Designing a minibinder against an exposed strand edge and its neighboring helix on a phage protein

The site we looked at sets a mixed chemical problem. A strand of the target offers its backbone to any partner that can line up beside it. Next to it runs a helix with greasy side chains along one stretch and acidic ones along another. A small binder has to satisfy all three: pair with the strand, cover the grease, and answer the charge. The target is a phage protein, possibly one domain of it, and the binder is a minibinder of 71 residues.

Target sequence: MEKEFKIKYNISTDGGFEVPEEDQERLNDVIMIDISNKIIQGYREGELCESLMDQFDEVETFYRGWWSIEEVHKVHEYRVFWINGVNDIEDIIVKESSESAAIQYFKDHYPNKRYHHLEKI

Starting design: GEILLSEKGAKELARLTAAFFRRHGLPVDFDPDQPSSYQGSPLPFDPKEQPEIYEEYRRLIREFMDAVAAQ

In the starting model, the binder's first strand paired with the target's strand through the backbones of Gly1, Ile3 and Leu5, opposite target Tyr9, Ile7 and Phe5. The binder's first helix and the loop after it leaned on target Ile40. Its second helix covered target Met32 and Ile33, while Arg58 and Arg62 faced target Glu25 and Asp29. Everything here was computed, never measured: the structures are models, and each verdict on binding is a prediction based on the modeled interface.

The first step combined four mutations: E7Q, L13R, P35N and Q39Y. The variant was predicted to bind worse, so the working design stayed as it was. Glu7 had paired by backbone with target Lys3, and Leu13 and Pro35 had rested on target Ile40. The model gave no reliable placement for the variant, so its new contacts can't be read. A charged arginine facing greasy Ile40 may have hurt, but nothing separated the four.

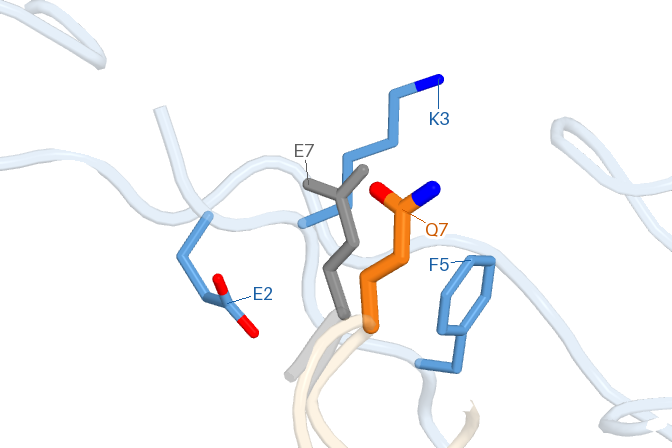
E7Q in the first helix, with the old side chain in gray, the new one in orange and target Glu2, Lys3 and Phe5 in blue. The close-ups each come from a single predicted structure, whose polar contacts are dashed; the text counts only contacts that most of the models share.

The next step took L13I, P35W and Y38H together with M65L in the second helix. By the model, this variant was less likely to bind, and none of it was kept. Before the change, Leu13 and Pro35 covered target Ile40, Tyr38 lay on target Gln41, and Met65 sat against target Met32. Again the variant had no trustworthy pose, and the contacts don't say which mutation did the damage.

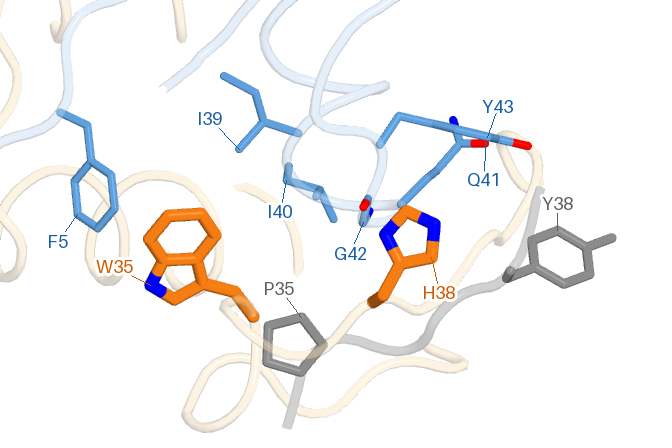
P35W and Y38H in the binder's loop, near target Ile40, Gln41 and their neighbors.

Then came a single mutation, M65W, near the end of the second helix. Predicted binding was stronger, and Trp65 entered the working design. Met65 had touched only target Met32; Trp65 reached target Ile7, Met32 and Ile39 and hydrogen-bonded to target Ser36. A few contacts elsewhere were lost, including Lys48 against target Asp54. The likely reason is size: a broad aromatic ring can cover more of this greasy patch.

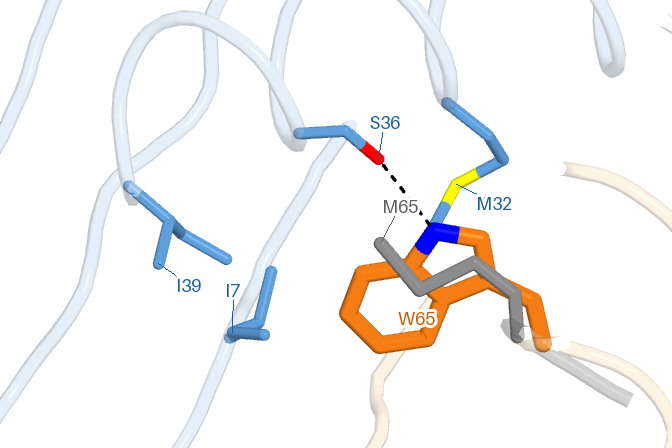
M65W in the second helix, with target Ile7, Met32, Ser36 and Ile39.

Four mutations followed at once: L4Q, S36A, Y57D and R62M. The variant was predicted to bind far worse, and the working design stood. Leu4 had lain along target Lys6; Tyr57 had packed on target Ile33 and hydrogen-bonded to target Asn37; Arg62 had formed salt bridges with target Glu25 and Asp29. No dependable pose came back. Losing Arg62's positive charge beside two acids is a plausible part of the cost, though the group can't be untangled.

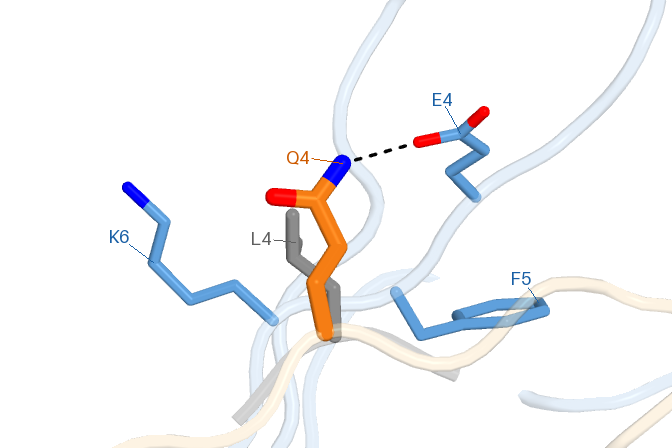
L4Q in the binder's strand, with target Glu4, Phe5 and Lys6.

E12R, in the first helix, was tried alone. The prediction hardly moved, and the mutation was not carried forward. Neither Glu12 nor Arg12 held a steady contact with the target, which probably explains the indifference, even with the charge reversed. Nearby, Ala14 picked up packing on target Ile40.

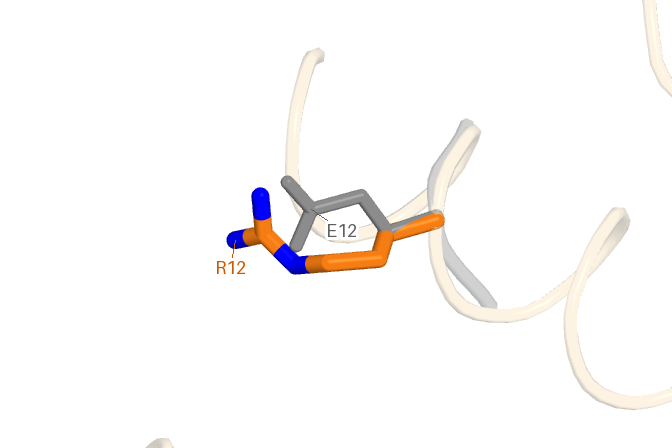
E12R in the first helix, where no target residue is close enough to be drawn.

R62H was also tested alone, in the second helix. By the model, it was about as likely to bind as before, so Arg62 remained. Arginine had packed on target Glu25 and made salt bridges with both Glu25 and Asp29; histidine kept only a hydrogen bond to Asp29. That one polar link may have been enough to hold the position.

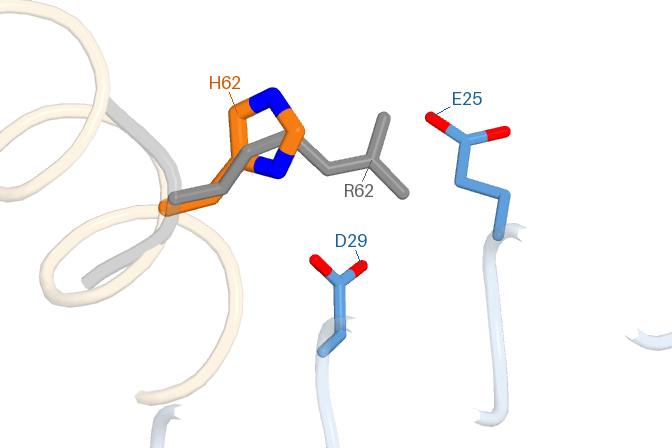
R62H in the second helix, with target Glu25 and Asp29.

The following step grouped L4V, Y38V, Y57N and R62K. The variant was predicted to bind much more weakly and was dropped. The whole pose shifted. Val4 packed on target Glu4 instead of Lys6, Val38 and Asn57 had no steady contact, and Lys62 only brushed target Asp29. The backbone bond between Glu7 and target Lys3 was lost too. Asparagine is probably too small to replace Tyr57 against target Ile33, but the shares of blame remain unknown.

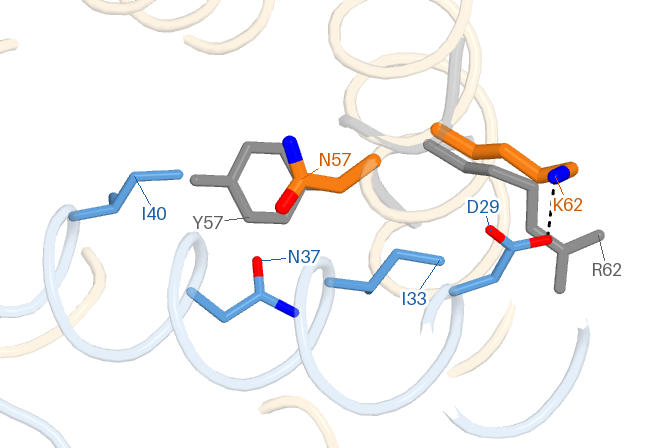
R62K and Y57N, with the old binder laid onto the new pose, near target Asp29, Ile33, Asn37 and Ile40.

L13S and Y38V were then paired. Predicted binding was essentially unchanged, and the working design kept Leu13 and Tyr38. Leu13 had packed on target Ser36 and Ile39; Ser13 made only light contact with Ser36 and Ile40. Val38 still grazed target Gln41. Trp65 lost its hold on Ile39, yet Ala14 gained packing on Ile40, which may have made up some of the loss.

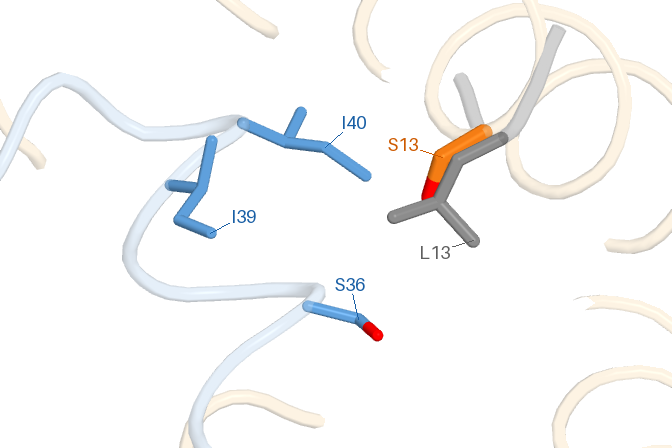
L13S in the first helix, with target Ser36, Ile39 and Ile40.

Next, L5R in the strand was joined with R62N in the second helix. The model judged this far less likely to bind, and neither was kept. Leu5 had paired with target Phe5 through its backbone while its side chain covered target Ile7. No reliable pose was available for the pair. An arginine's charge is a poor match for greasy Ile7, a likely contributor, though R62N changed at the same time.

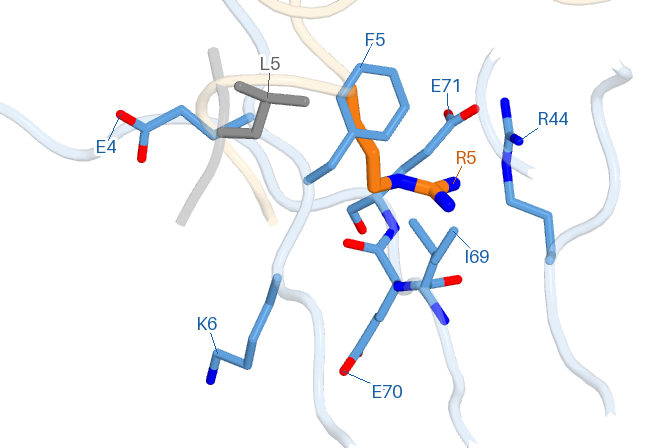
L5R, with the variant laid onto the earlier design's pose, near target Phe5, Lys6 and surrounding residues.

Another group of four put in L5V, E7D, L13K and L43I. It was predicted to bind worse, and the working design did not change. Val5 kept both the backbone pairing with target Phe5 and the packing on Ile7. Asp7 added a side-chain hydrogen bond to the backbone of target Lys3, and Lys13 gained hydrogen bonds to target Ser36 and Asn37. Ile43 moved from target Leu52 to Ile33 and Phe56. Against that, Thr17 and Phe30 lost their packing on Ile40, and Ile61 lost Met32. Perhaps the lost greasy contact outweighed the new polar bonds.

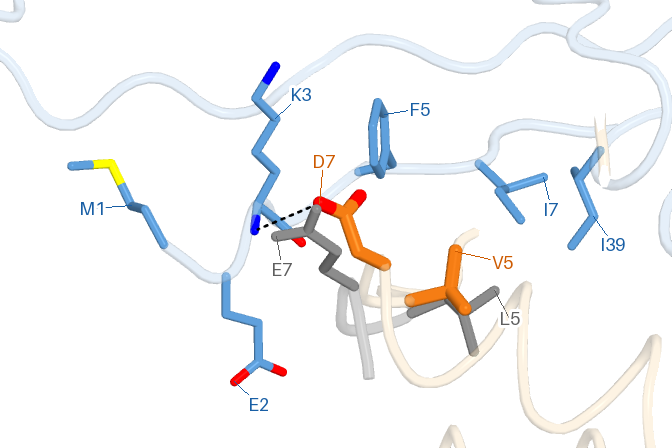
E7D and L5V at the start of the binder, with target Glu2, Lys3, Phe5 and Ile7 among those drawn.

A14S in the first helix was combined with P47L in the loop. This variant was predicted to bind better, and both mutations joined the working design. The contacts don't explain why. Ser14 touched target Ile40 as lightly as alanine had, and Leu47 gave up proline's packing on target Phe56 without a steady replacement. Arg62 did gain packing on target Asp29.

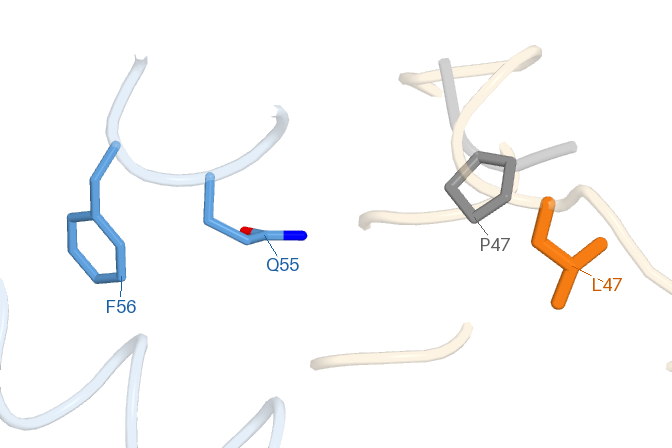
P47L in the binder's loop, with target Gln55 and Phe56.

The same helix position changed again in S14M, alongside G40Q in the loop. Predicted binding was weaker, so Ser14 and Gly40 stayed. Met14 did pack on target Ile40, and Gln40 grazed target Gln41. But Leu13 lost its own packing on Ile40, and Arg62 lost Asp29. The bulkier methionine may have displaced its neighbor; G40Q can't be excluded as a cause.

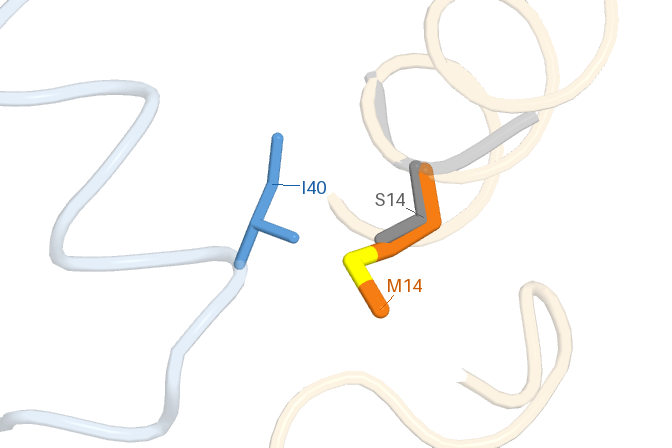
S14M in the first helix, with target Ile40.

L5H was a lone mutation in the strand. The variant was predicted to bind more weakly, and Leu5 was retained. His5 kept the backbone pairing with target Phe5 and the packing on Ile7, and its neighbors Ser6 and Lys8 gained contacts with target Glu2. Only Glu7's packing on target Lys3 disappeared. A plausible reason is polarity: histidine suits a greasy isoleucine less well than leucine does.

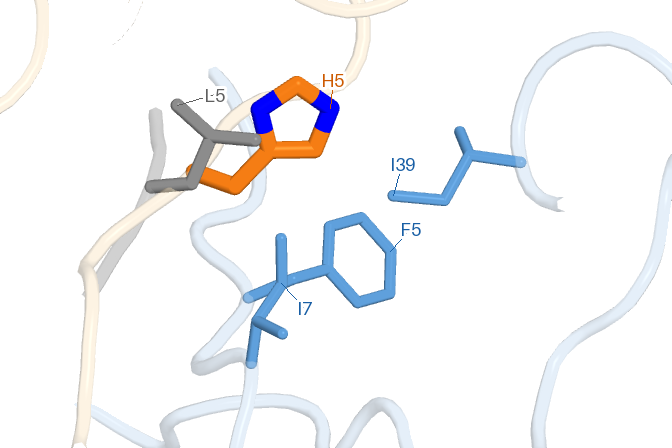
L5H in the binder's strand, with target Phe5, Ile7 and Ile39.

At the start of the first helix, E7S was made alone. It came out less likely to bind, by the model, and was set aside. The backbone bond to target Lys3 survived, but the side chain's packing on Lys3 and Phe5 did not. Serine is shorter and carries no negative charge to set beside the lysine, which may account for the drop.

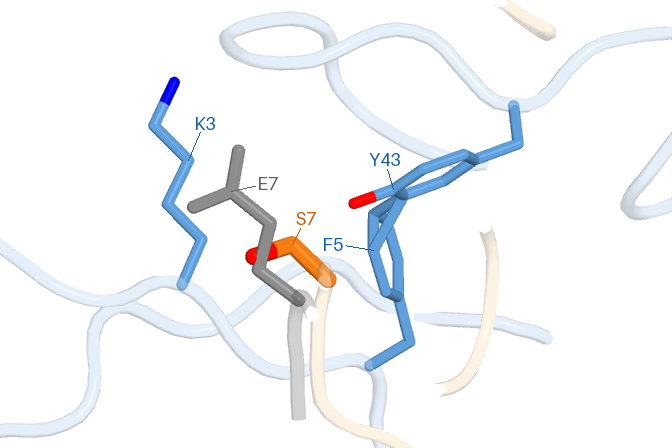
E7S in the first helix, with target Lys3, Phe5 and Tyr43.

F30W exchanged one aromatic residue for a larger one in the loop after the first helix. The prediction was for worse binding, and Phe30 kept its place. Trp30 still packed on target Ile40, but Leu13 no longer did. The larger ring may have crowded that shared spot.

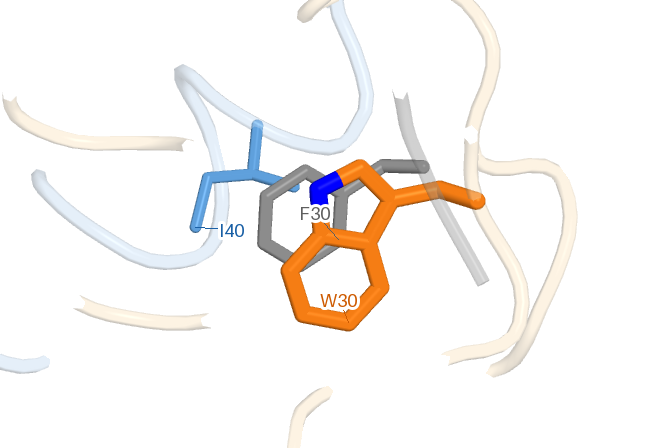
F30W in the binder's loop, with target Ile40.

R62Y returned to the acidic patch as a single mutation. The model expected weaker binding, and Arg62 stayed. Arginine had packed on target Glu25 and Asp29 and bridged both; tyrosine merely brushed Asp29. With no positive charge, tyrosine probably has less to offer two acids.

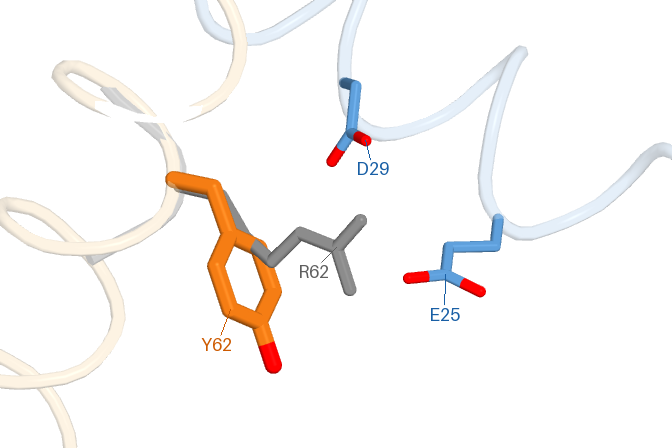
R62Y in the second helix, with target Glu25 and Asp29.

Four mutations were then made together: L5V, E12R, D29N and R62H, the third being the binder's own Asp29. This variant was predicted to bind better, and all four became part of the working design. Val5 kept the strand pairing and the packing on target Ile7. Positions 12 and 29 had no steady contact before or after. His62 packed on target Glu25 and Asp29 and hydrogen-bonded to Asp29, in place of arginine's salt bridges. Gly40's backbone gained a hydrogen bond to target Gln41, while Trp65 lost Ile39. These modest shifts don't show which mutation mattered.

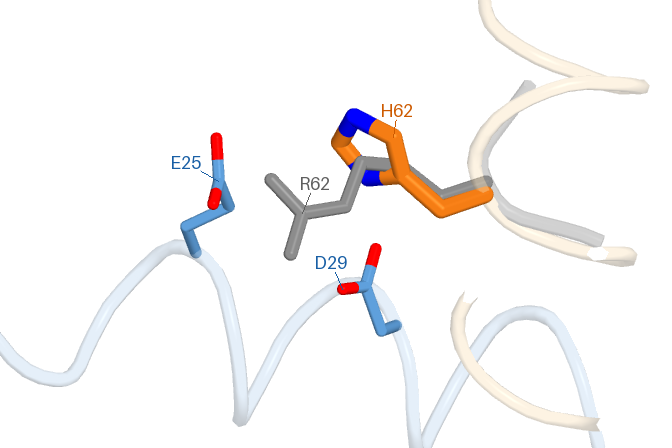
R62H in the second helix, with target Glu25 and Asp29.

H62R then reversed one of those four on its own. Predicted binding was weaker, and His62 remained. The salt bridges with target Glu25 and Asp29 came back, and Trp65 regained Ile39. Lost, however, were Gly40's bond to Gln41, Leu47's packing on target Asp54 and Tyr54's on Gln55. Those distant losses may have mattered more than the restored charge pairs, but the contacts don't settle it.

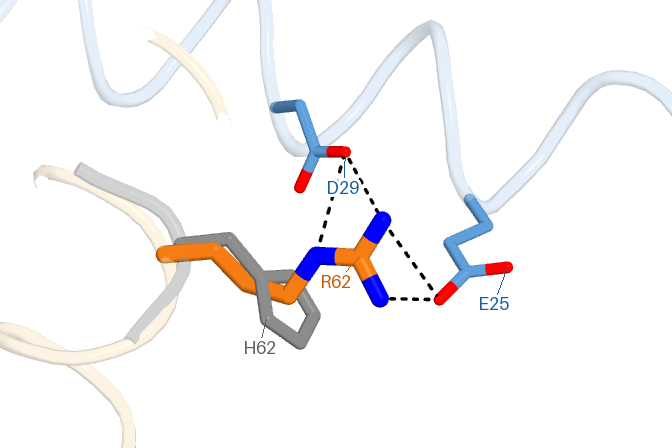
H62R in the second helix, with target Glu25 and Asp29.

T17M was made in the first helix. The variant was predicted to bind far worse, and threonine stayed. Thr17 had packed on target Ile40; no reliable pose showed where Met17 would go. The longer side chain may simply be too big for the space.

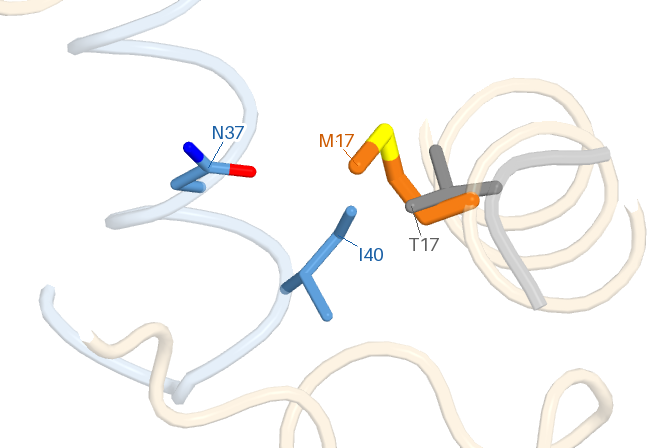
T17M, with the variant laid onto the earlier design's pose, near target Asn37 and Ile40.

That was the last step. The best design overall was therefore the one carrying M65W, A14S, P47L, L5V, E12R, D29N and R62H, and the model rated it far more likely to bind than the starting design.

Final design: GEILVSEKGAKRLSRLTAAFFRRHGLPVNFDPDQPSSYQGSPLPFDLKEQPEIYEEYRRLIHEFWDAVAAQ

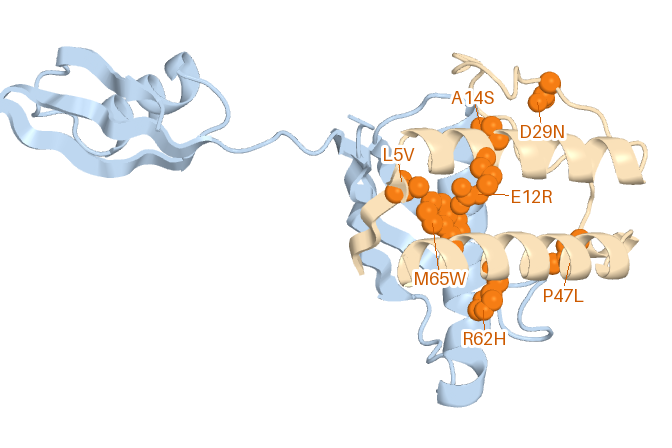
The whole final complex, with the target in pale blue, the binder in pale orange and the side chains that differ from the start as orange spheres.

What does this target want, as far as the predictions can tell? First, a strand that pairs by backbone at positions 1, 3 and 5, with a greasy side chain at 5 to cover target Ile7. Leucine and valine both appeared in improved designs; histidine did worse alone, and arginine failed in company. At 7, glutamate is favored over serine beside target Lys3.

Around target Ile40, fit seems to count for more than bulk. Thr17 and Phe30 were each preferred to a larger replacement. Position 13 looks more forgiving, since serine there, alongside Y38V, cost nothing; lysine and arginine appeared only in groups that lost. On the second helix, tryptophan at 65 is the clearest single gain, covering Ile7 and Met32 and bonding to Ser36. Tyr57 is best left alone, though its replacements were never tested singly.

Facing target Glu25 and Asp29, position 62 wants a side chain that can keep a firm polar link. Arginine and histidine were equal at first, histidine was favored in the later design, and tyrosine was worse. Arg58, never varied, bridges Asp29 as well. The predictions advise against putting charge over the greasy patch, or oversized side chains against Ile40. The benefits of A14S with P47L, and of E12R and D29N within their group, remain unexplained.